Shaping a nanobody against Microvirga Hfq

The nanobody covers a patch of neighbouring strands and a short connecting loop on Hfq, an RNA-binding protein from Microvirga. This surface offers greasy side chains, exposed backbone, glutamines and a positively charged lysine.

The Hfq sequence: MSAQSPATIQDVFLKHLRDNKLDVTMFLVNGIKLQGQVRQFVDFTVLLVQGSGTQVVYKHAISAINPAEPI

The starting nanobody: QVQLVESGGGLVQAGGSLRLSCAASESLSSLKNVGWFRQAPGPEREFVANIWFDDDTTFYRNSVKGRFTISRDNAKNTVYLQMNNMKPEDTAVYYCAAQNLSSSPLSTYYDYWGQGTQVTVSS

The predicted pose of the binder on its target:
Amino acid sequence: MSAQSPATIQDVFLKHLRDNKLDVTMFLVNGIKLQGQVRQFVDFTVLLVQGSGTQVVYKHAISAINPAEPI
Amino acid sequence: QVQLVESGGGLVQAGGSLRLSCAASESLSSLKNVGWFRQAPGPEREFVANIWFDDDTTFYRNSVKGRFTISRDNAKNTVYLQMNNMKPEDTAVYYCAAQNLSSSPLSTYYDYWGQGTQVTVSS
């Protein structure tokens, strides 16, 4: 029986944030922080919702994502 | 409109230190954050560090962590970048930039930019 590679840490983490509707702070590579919830994500993008506002953020522009409360 | 003026650039030997200042024409309370960028000869201006004024969160480019420290002085409307243990690869024009407090929470760009100050690290 061969060992399976785990899902990427990024995918596991994003799925958790989305499924639990956690508030996050997202830091971009240019130092800007965005606050909202991960609504959805696909191969190259994350859909961030903030109040009534929504934006697509490209994964390569993200430096870090911090949940507002410890996981 | 907020004006940003950098100062403190100059020539320093490798291993040396400089402190840059970014003086804002208005109170820092009118801004979300101030950050530093740098541009070496070459194509891109790269992020160095910033400080968020609501909670004093700081963020640093990995290559400068432990060597550079960003701080602020509200009374002087000034943000500082203390650069220690400088290396030739730190040679660049350094720019400060800021987001307006009134900018959209969705904004991914800086609203105000300074004119830059040259930093040269000799080996």

Numbering is sequential along each chain, not by an antibody scheme. The structures are computed, so every effect on binding is a prediction, not a measurement. Each step makes substitutions in the template, the best nanobody so far, and is judged against it. Target residues are marked as Hfq's.

What happens with D55E in CDR2 and Y110A in CDR3?

Prediction: The pair scores far below the template, with no reliable placement on Hfq. D55 forms a salt bridge with Hfq K33, while Y110 hydrogen-bonds to the backbone of Hfq N30 and lies against N30 and I32. Glutamate keeps the charge but lengthens its reach, and alanine removes both ring and hydroxyl. Either could be responsible.

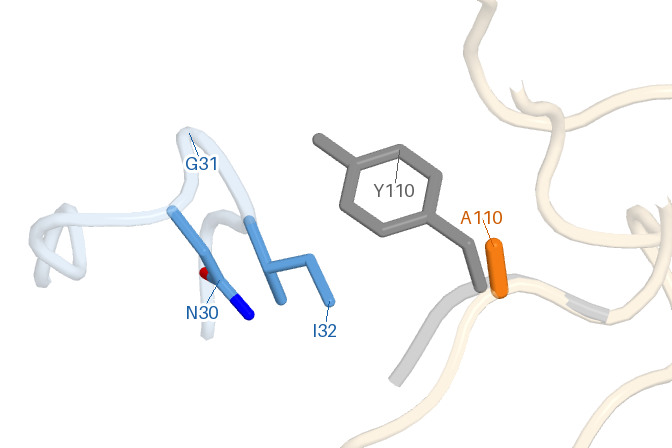
Y110A, overlaid on the earlier pose near Hfq N30, G31 and I32, with the old side chain gray, the new one orange and target residues blue. Only one of the repeated predictions is pictured each time, with dashes for its possible hydrogen bonds; the text follows the consensus of the predictions, so the two can differ.

Suppose Y110A comes with L106I, also in CDR3?

Prediction: The variant is much less likely to bind, by the model, and its position is uncertain. L106 rests against Hfq Q50, G53 and Q55, and isoleucine moves its branch closer to the backbone. That may matter, but the recurrence of Y110A casts suspicion on losing the tyrosine.

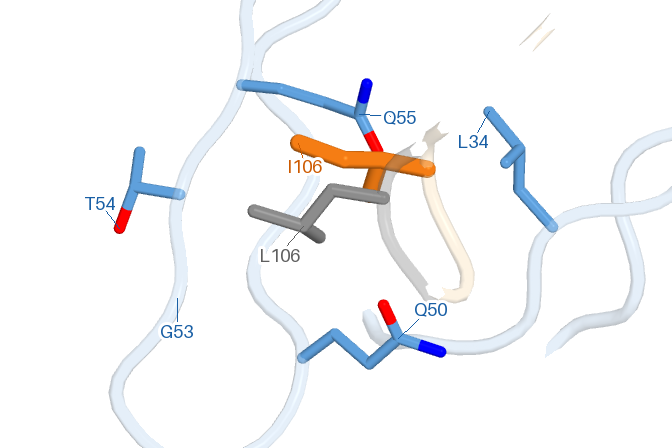
L106I, overlaid on the earlier pose near Hfq Q50, G53 and Q55.

How about W52Y in CDR2 with L106S?

Prediction: The design scores about level with the template, which stays. W52 hydrogen-bonds to the backbone of Hfq G31 and covers I32 and K33, whereas tyrosine bonds to the backbone of K33. S106 gives up leucine's packing but keeps its backbone bond to Hfq Q55. Nanobody P105 gains a backbone bond to Hfq Q50, and D54 loses its salt bridge with Hfq K33. Gains and losses may cancel.

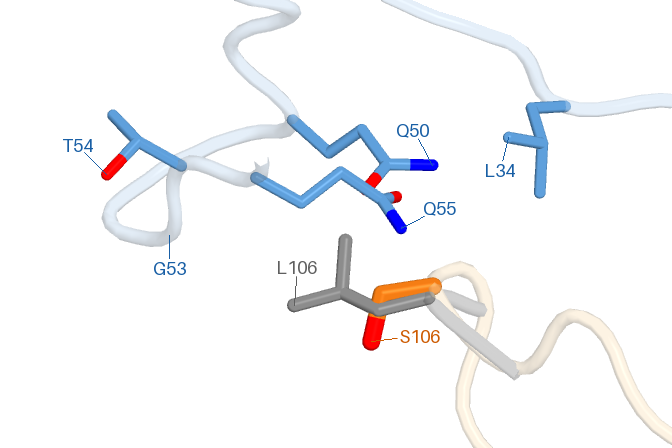
L106S beside Hfq Q50, G53 and Q55.

What do Q99Y and P105I do to CDR3?

Prediction: They are predicted to diminish binding sharply, leaving no dependable pose. Q99 sits against Hfq I32, and P105 only grazes Hfq L34 and Q50. A tyrosine might crowd I32, or isoleucine might reshape the loop; this step cannot separate the two.

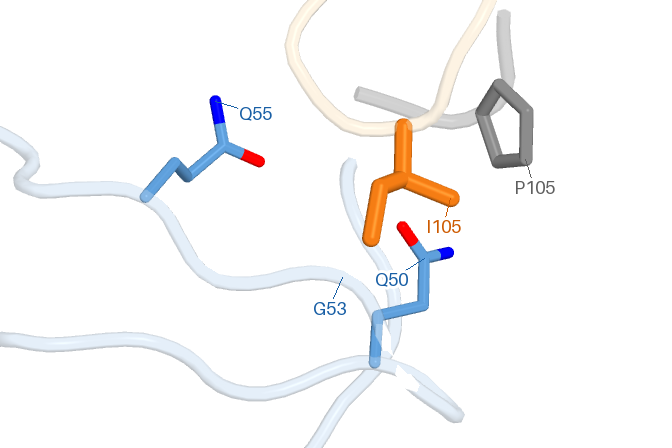
P105I, overlaid on the earlier pose near Hfq Q50, G53 and Q55.

And F59V in CDR2 with Y109P in CDR3?

Prediction: This variant scores far below the template and cannot be placed with confidence. F59 touches Hfq S63, which valine may be too short to reach. Y109 hardly meets Hfq I32, but proline restricts the backbone and could displace its neighbours T108 and Y110, both bonded to Hfq N30.

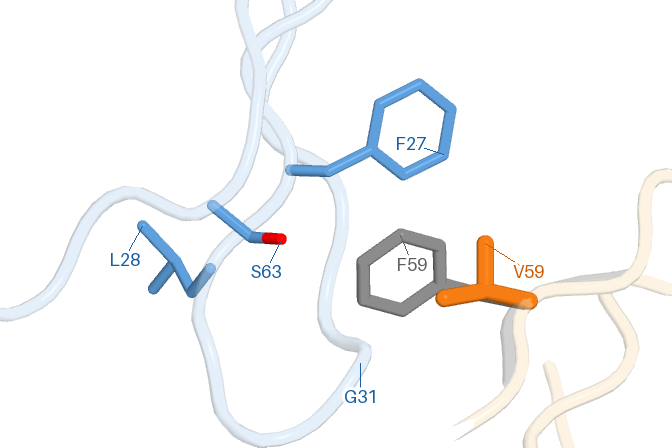
F59V, overlaid on the earlier pose near Hfq F27, G31 and S63.

Where does N50T in CDR2 with L106V leave us?

Prediction: Binding is expected to stay about the same, and the template is unchanged. T50 still touches Hfq G31 but lacks asparagine's hydrogen bond to its backbone. V106 keeps its backbone bond and packing with Hfq Q55 while letting go of Q50 and G53. Both trims appear tolerable here.

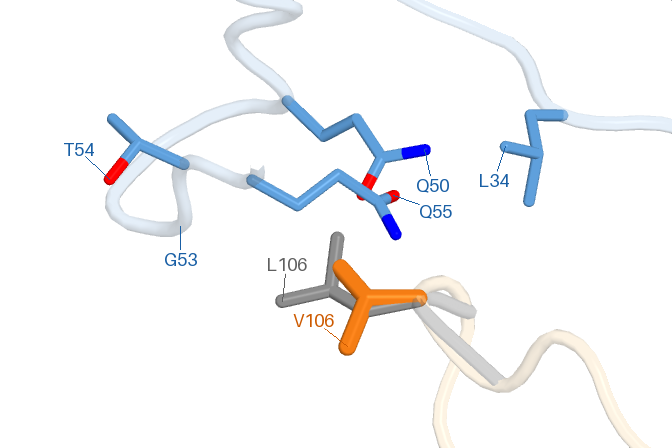
L106V beside Hfq Q50, G53 and Q55.

What follows from D55S and F59L, both in CDR2?

Prediction: The model finds binding far less likely and settles on no trustworthy pose. Serine cannot form the salt bridge that D55 makes with Hfq K33, and leucine replaces the ring touching Hfq S63. The lost charge is a plausible cause, though untested alone.

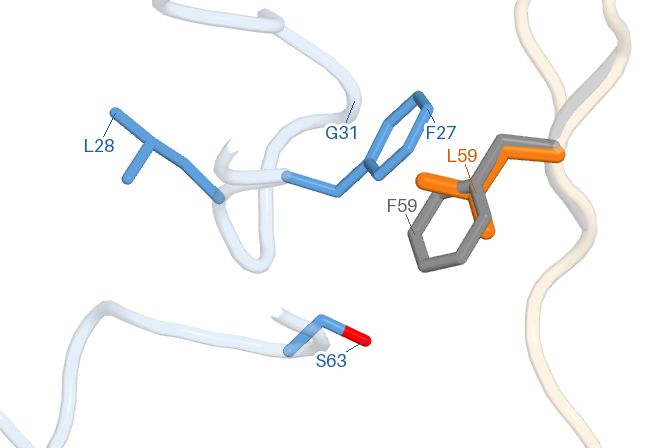
F59L, overlaid on the earlier pose near Hfq F27, G31 and S63.

What if F59L is paired with P105V?

Prediction: This pair is predicted to boost binding and becomes the template. L59 trades Hfq S63 for F27 and G31. Where proline made glancing contact, V105 nestles against Hfq Q35 and Q50 and forms a backbone-to-backbone hydrogen bond with Q35. Unlike proline, valine has a backbone NH to offer a strand. Credit is shared, but the result points toward D55S as the trouble in the previous step.

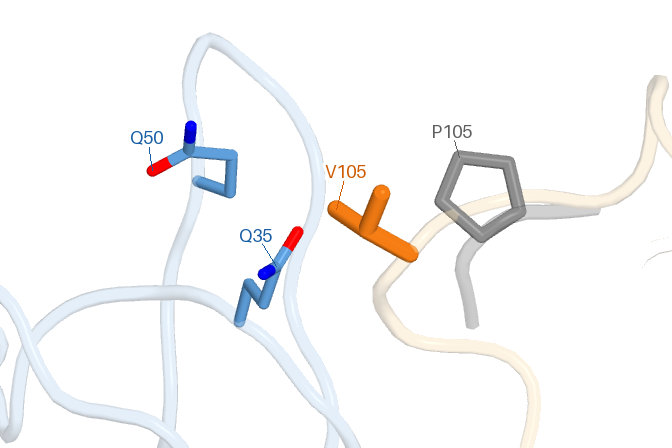
P105V beside Hfq Q35 and Q50.

From this template, what do V105A and Y109P bring?

Prediction: The design scores far below it, without a credible pose. Alanine could still make the backbone bond to Hfq Q35 but has less surface for Q35 and Q50. Proline at 109, near Hfq I32, again accompanies a steep drop, perhaps by distorting CDR3.

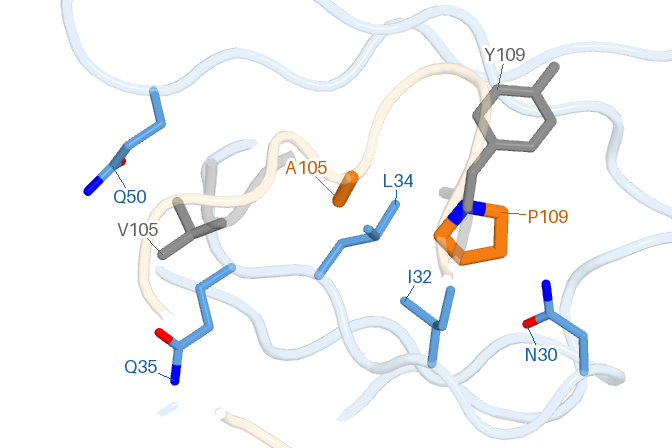
V105A and Y109P, overlaid on the earlier pose near Hfq I32, Q35 and Q50.

How do D54S in CDR2 and T108R in CDR3 fare?

Prediction: They are predicted to diminish binding. Position 54 only brushes Hfq K33, before and after. T108 fits against Hfq L28, L34 and Q55, with a backbone bond to N30; arginine instead touches and hydrogen-bonds to Q55. Nanobody L106 gains a backbone bond to Hfq Q55, but N50 loses its bond to Hfq G31. A long, charged side chain probably suits the leucine patch poorly.

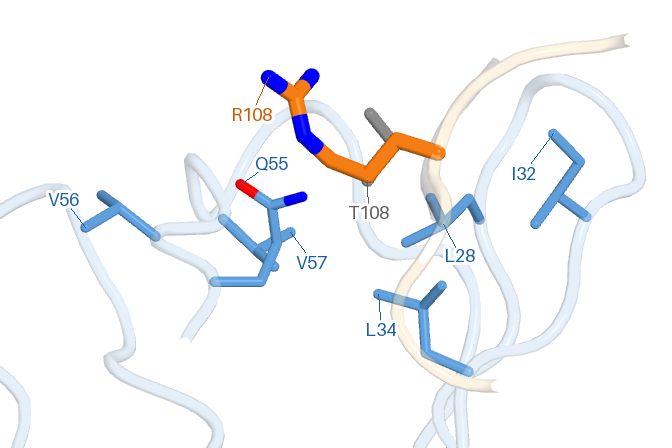
T108R beside Hfq L28, L34 and Q55.

What about D55Q with L106S?

Prediction: The variant is much less likely to bind, by the model, which cannot place it reliably. Glutamine removes the charge facing Hfq K33. In this template L106 spreads across Hfq L48, V49, Q50, G53, T54 and Q55, so serine may cost more than it did earlier.

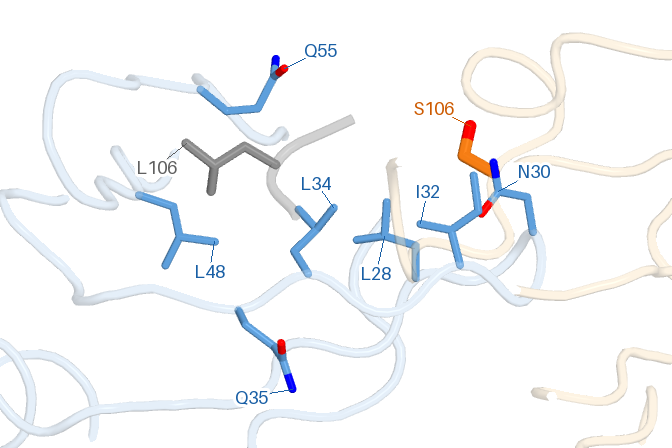
L106S, overlaid on the earlier pose near Hfq L34, L48 and Q55.

What comes of replacing adjacent tyrosines, with Y109I and Y110S?

Prediction: The result scores far below the template, its pose unresolved. Y109 has little contact to lose, but serine at 110 is probably too short to cover Hfq I32 or reach the N30 backbone. This echoes the Y110A steps.

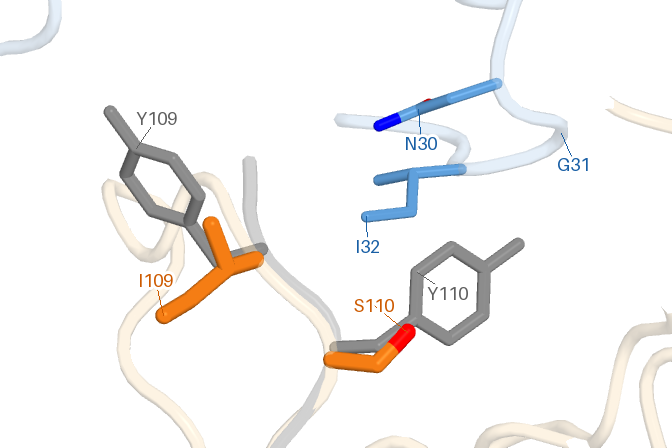
Y109I and Y110S, overlaid on the earlier pose near Hfq N30, G31 and I32.

And if the substitutions are L106F and T108S?

Prediction: A large loss of binding is predicted, with no convincing pose. Phenylalanine may be too bulky for leucine's place between Hfq L48 and Q55. Serine lacks the methyl group that threonine can set against Hfq L28 and L34.

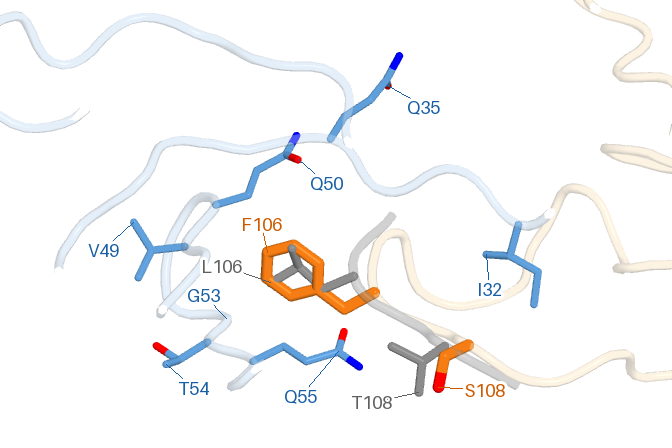
L106F and T108S beside Hfq Q50, G53 and Q55.

How does D55N with Y109F compare?

Prediction: It scores far below the template and has no secure placement. Phenylalanine drops only a hydroxyl from a residue at the fringe of Hfq I32. Asparagine keeps aspartate's shape but not its charge, so the missing salt bridge to Hfq K33 seems the likelier cause.

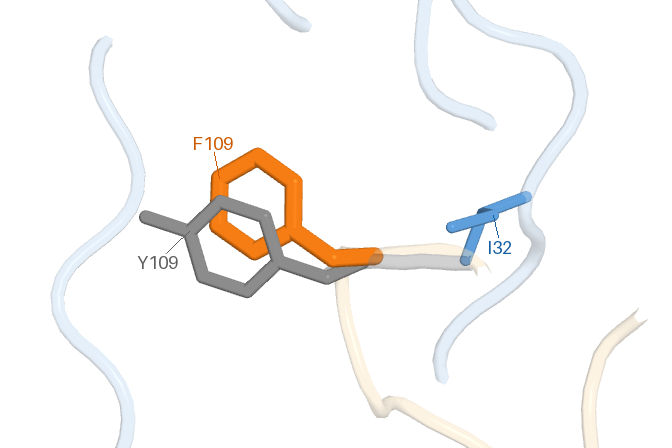
Y109F, overlaid on the earlier pose near Hfq I32.

What do two serines, V105S and L106S, do?

Prediction: The model makes this design less likely to bind. The serines form backbone bonds to Hfq Q50 and Q55, but the bond to Q35 and the packing of valine and leucine disappear. Nanobody T108 also leaves Hfq Q55, while T57 gains contact with Hfq F27. The new bonds apparently cannot replace the nonpolar contact.

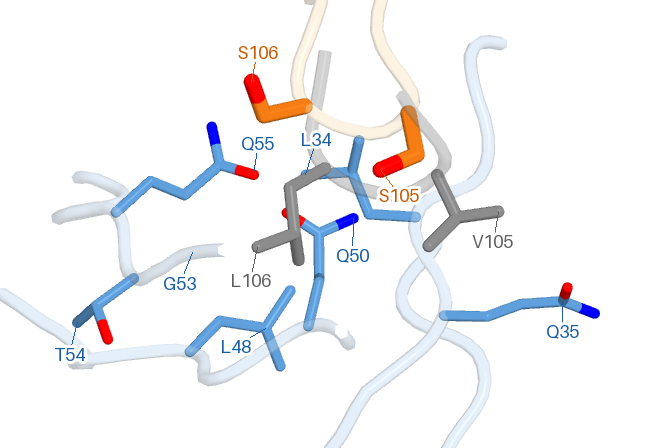
V105S and L106S beside Hfq Q35, L48, Q50 and Q55.

What is the effect of L59N with Y109S?

Prediction: The pair is predicted to boost binding and becomes the template. N59 gives up leucine's contact with Hfq F27 and merely skims G31, while S109, like tyrosine, scarcely reaches Hfq I32. The contacts do not explain the gain, and neither substitution can claim it alone.

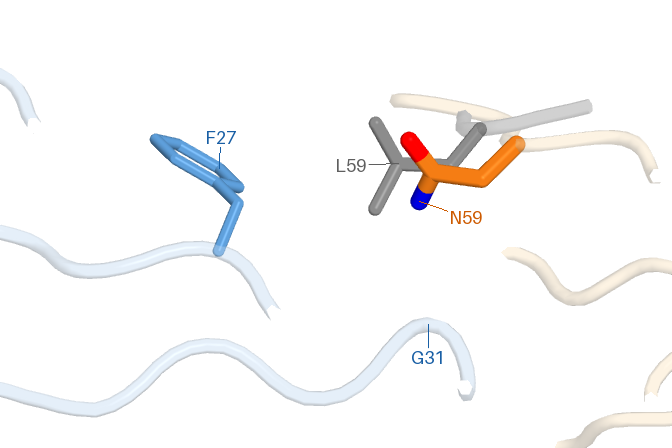
L59N beside Hfq F27 and G31.

This design is the best overall. It carries F59N, P105V and Y109S, scores far above the starting nanobody and has a confidently modelled interface.

Its sequence: QVQLVESGGGLVQAGGSLRLSCAASESLSSLKNVGWFRQAPGPEREFVANIWFDDDTTNYRNSVKGRFTISRDNAKNTVYLQMNNMKPEDTAVYYCAAQNLSSSVLSTSYDYWGQGTQVTVSS

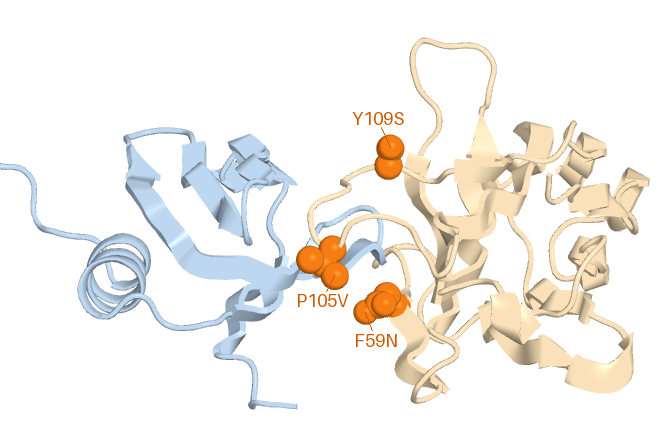
The final complex, with Hfq pale blue, the nanobody pale orange and side chains that differ from the start as orange spheres.

So what does Hfq want from a binder? Along its strands, the predictions favor compact side chains with nonpolar surface: valine at 105 with a backbone bond to Hfq Q35, leucine at 106 across Hfq L48 to Q55, and threonine at 108 against Hfq L28 and L34. Around Hfq N30 to I32, they favor the aromatic Y110 and W52 bonding to exposed backbone, supported by N50, Q99 and framework F37 and F47. They also favor aspartates near Hfq K33. D54 makes the final salt bridge, yet every variant replacing D55 scores far lower. Positions 59 and 109 can be small and polar.

The predictions argue against replacing D55, shrinking Y110, proline at 109, serines at both 105 and 106, and bulky residues at 106 or 108. Because the substitutions come in pairs, each of these lessons remains an inference.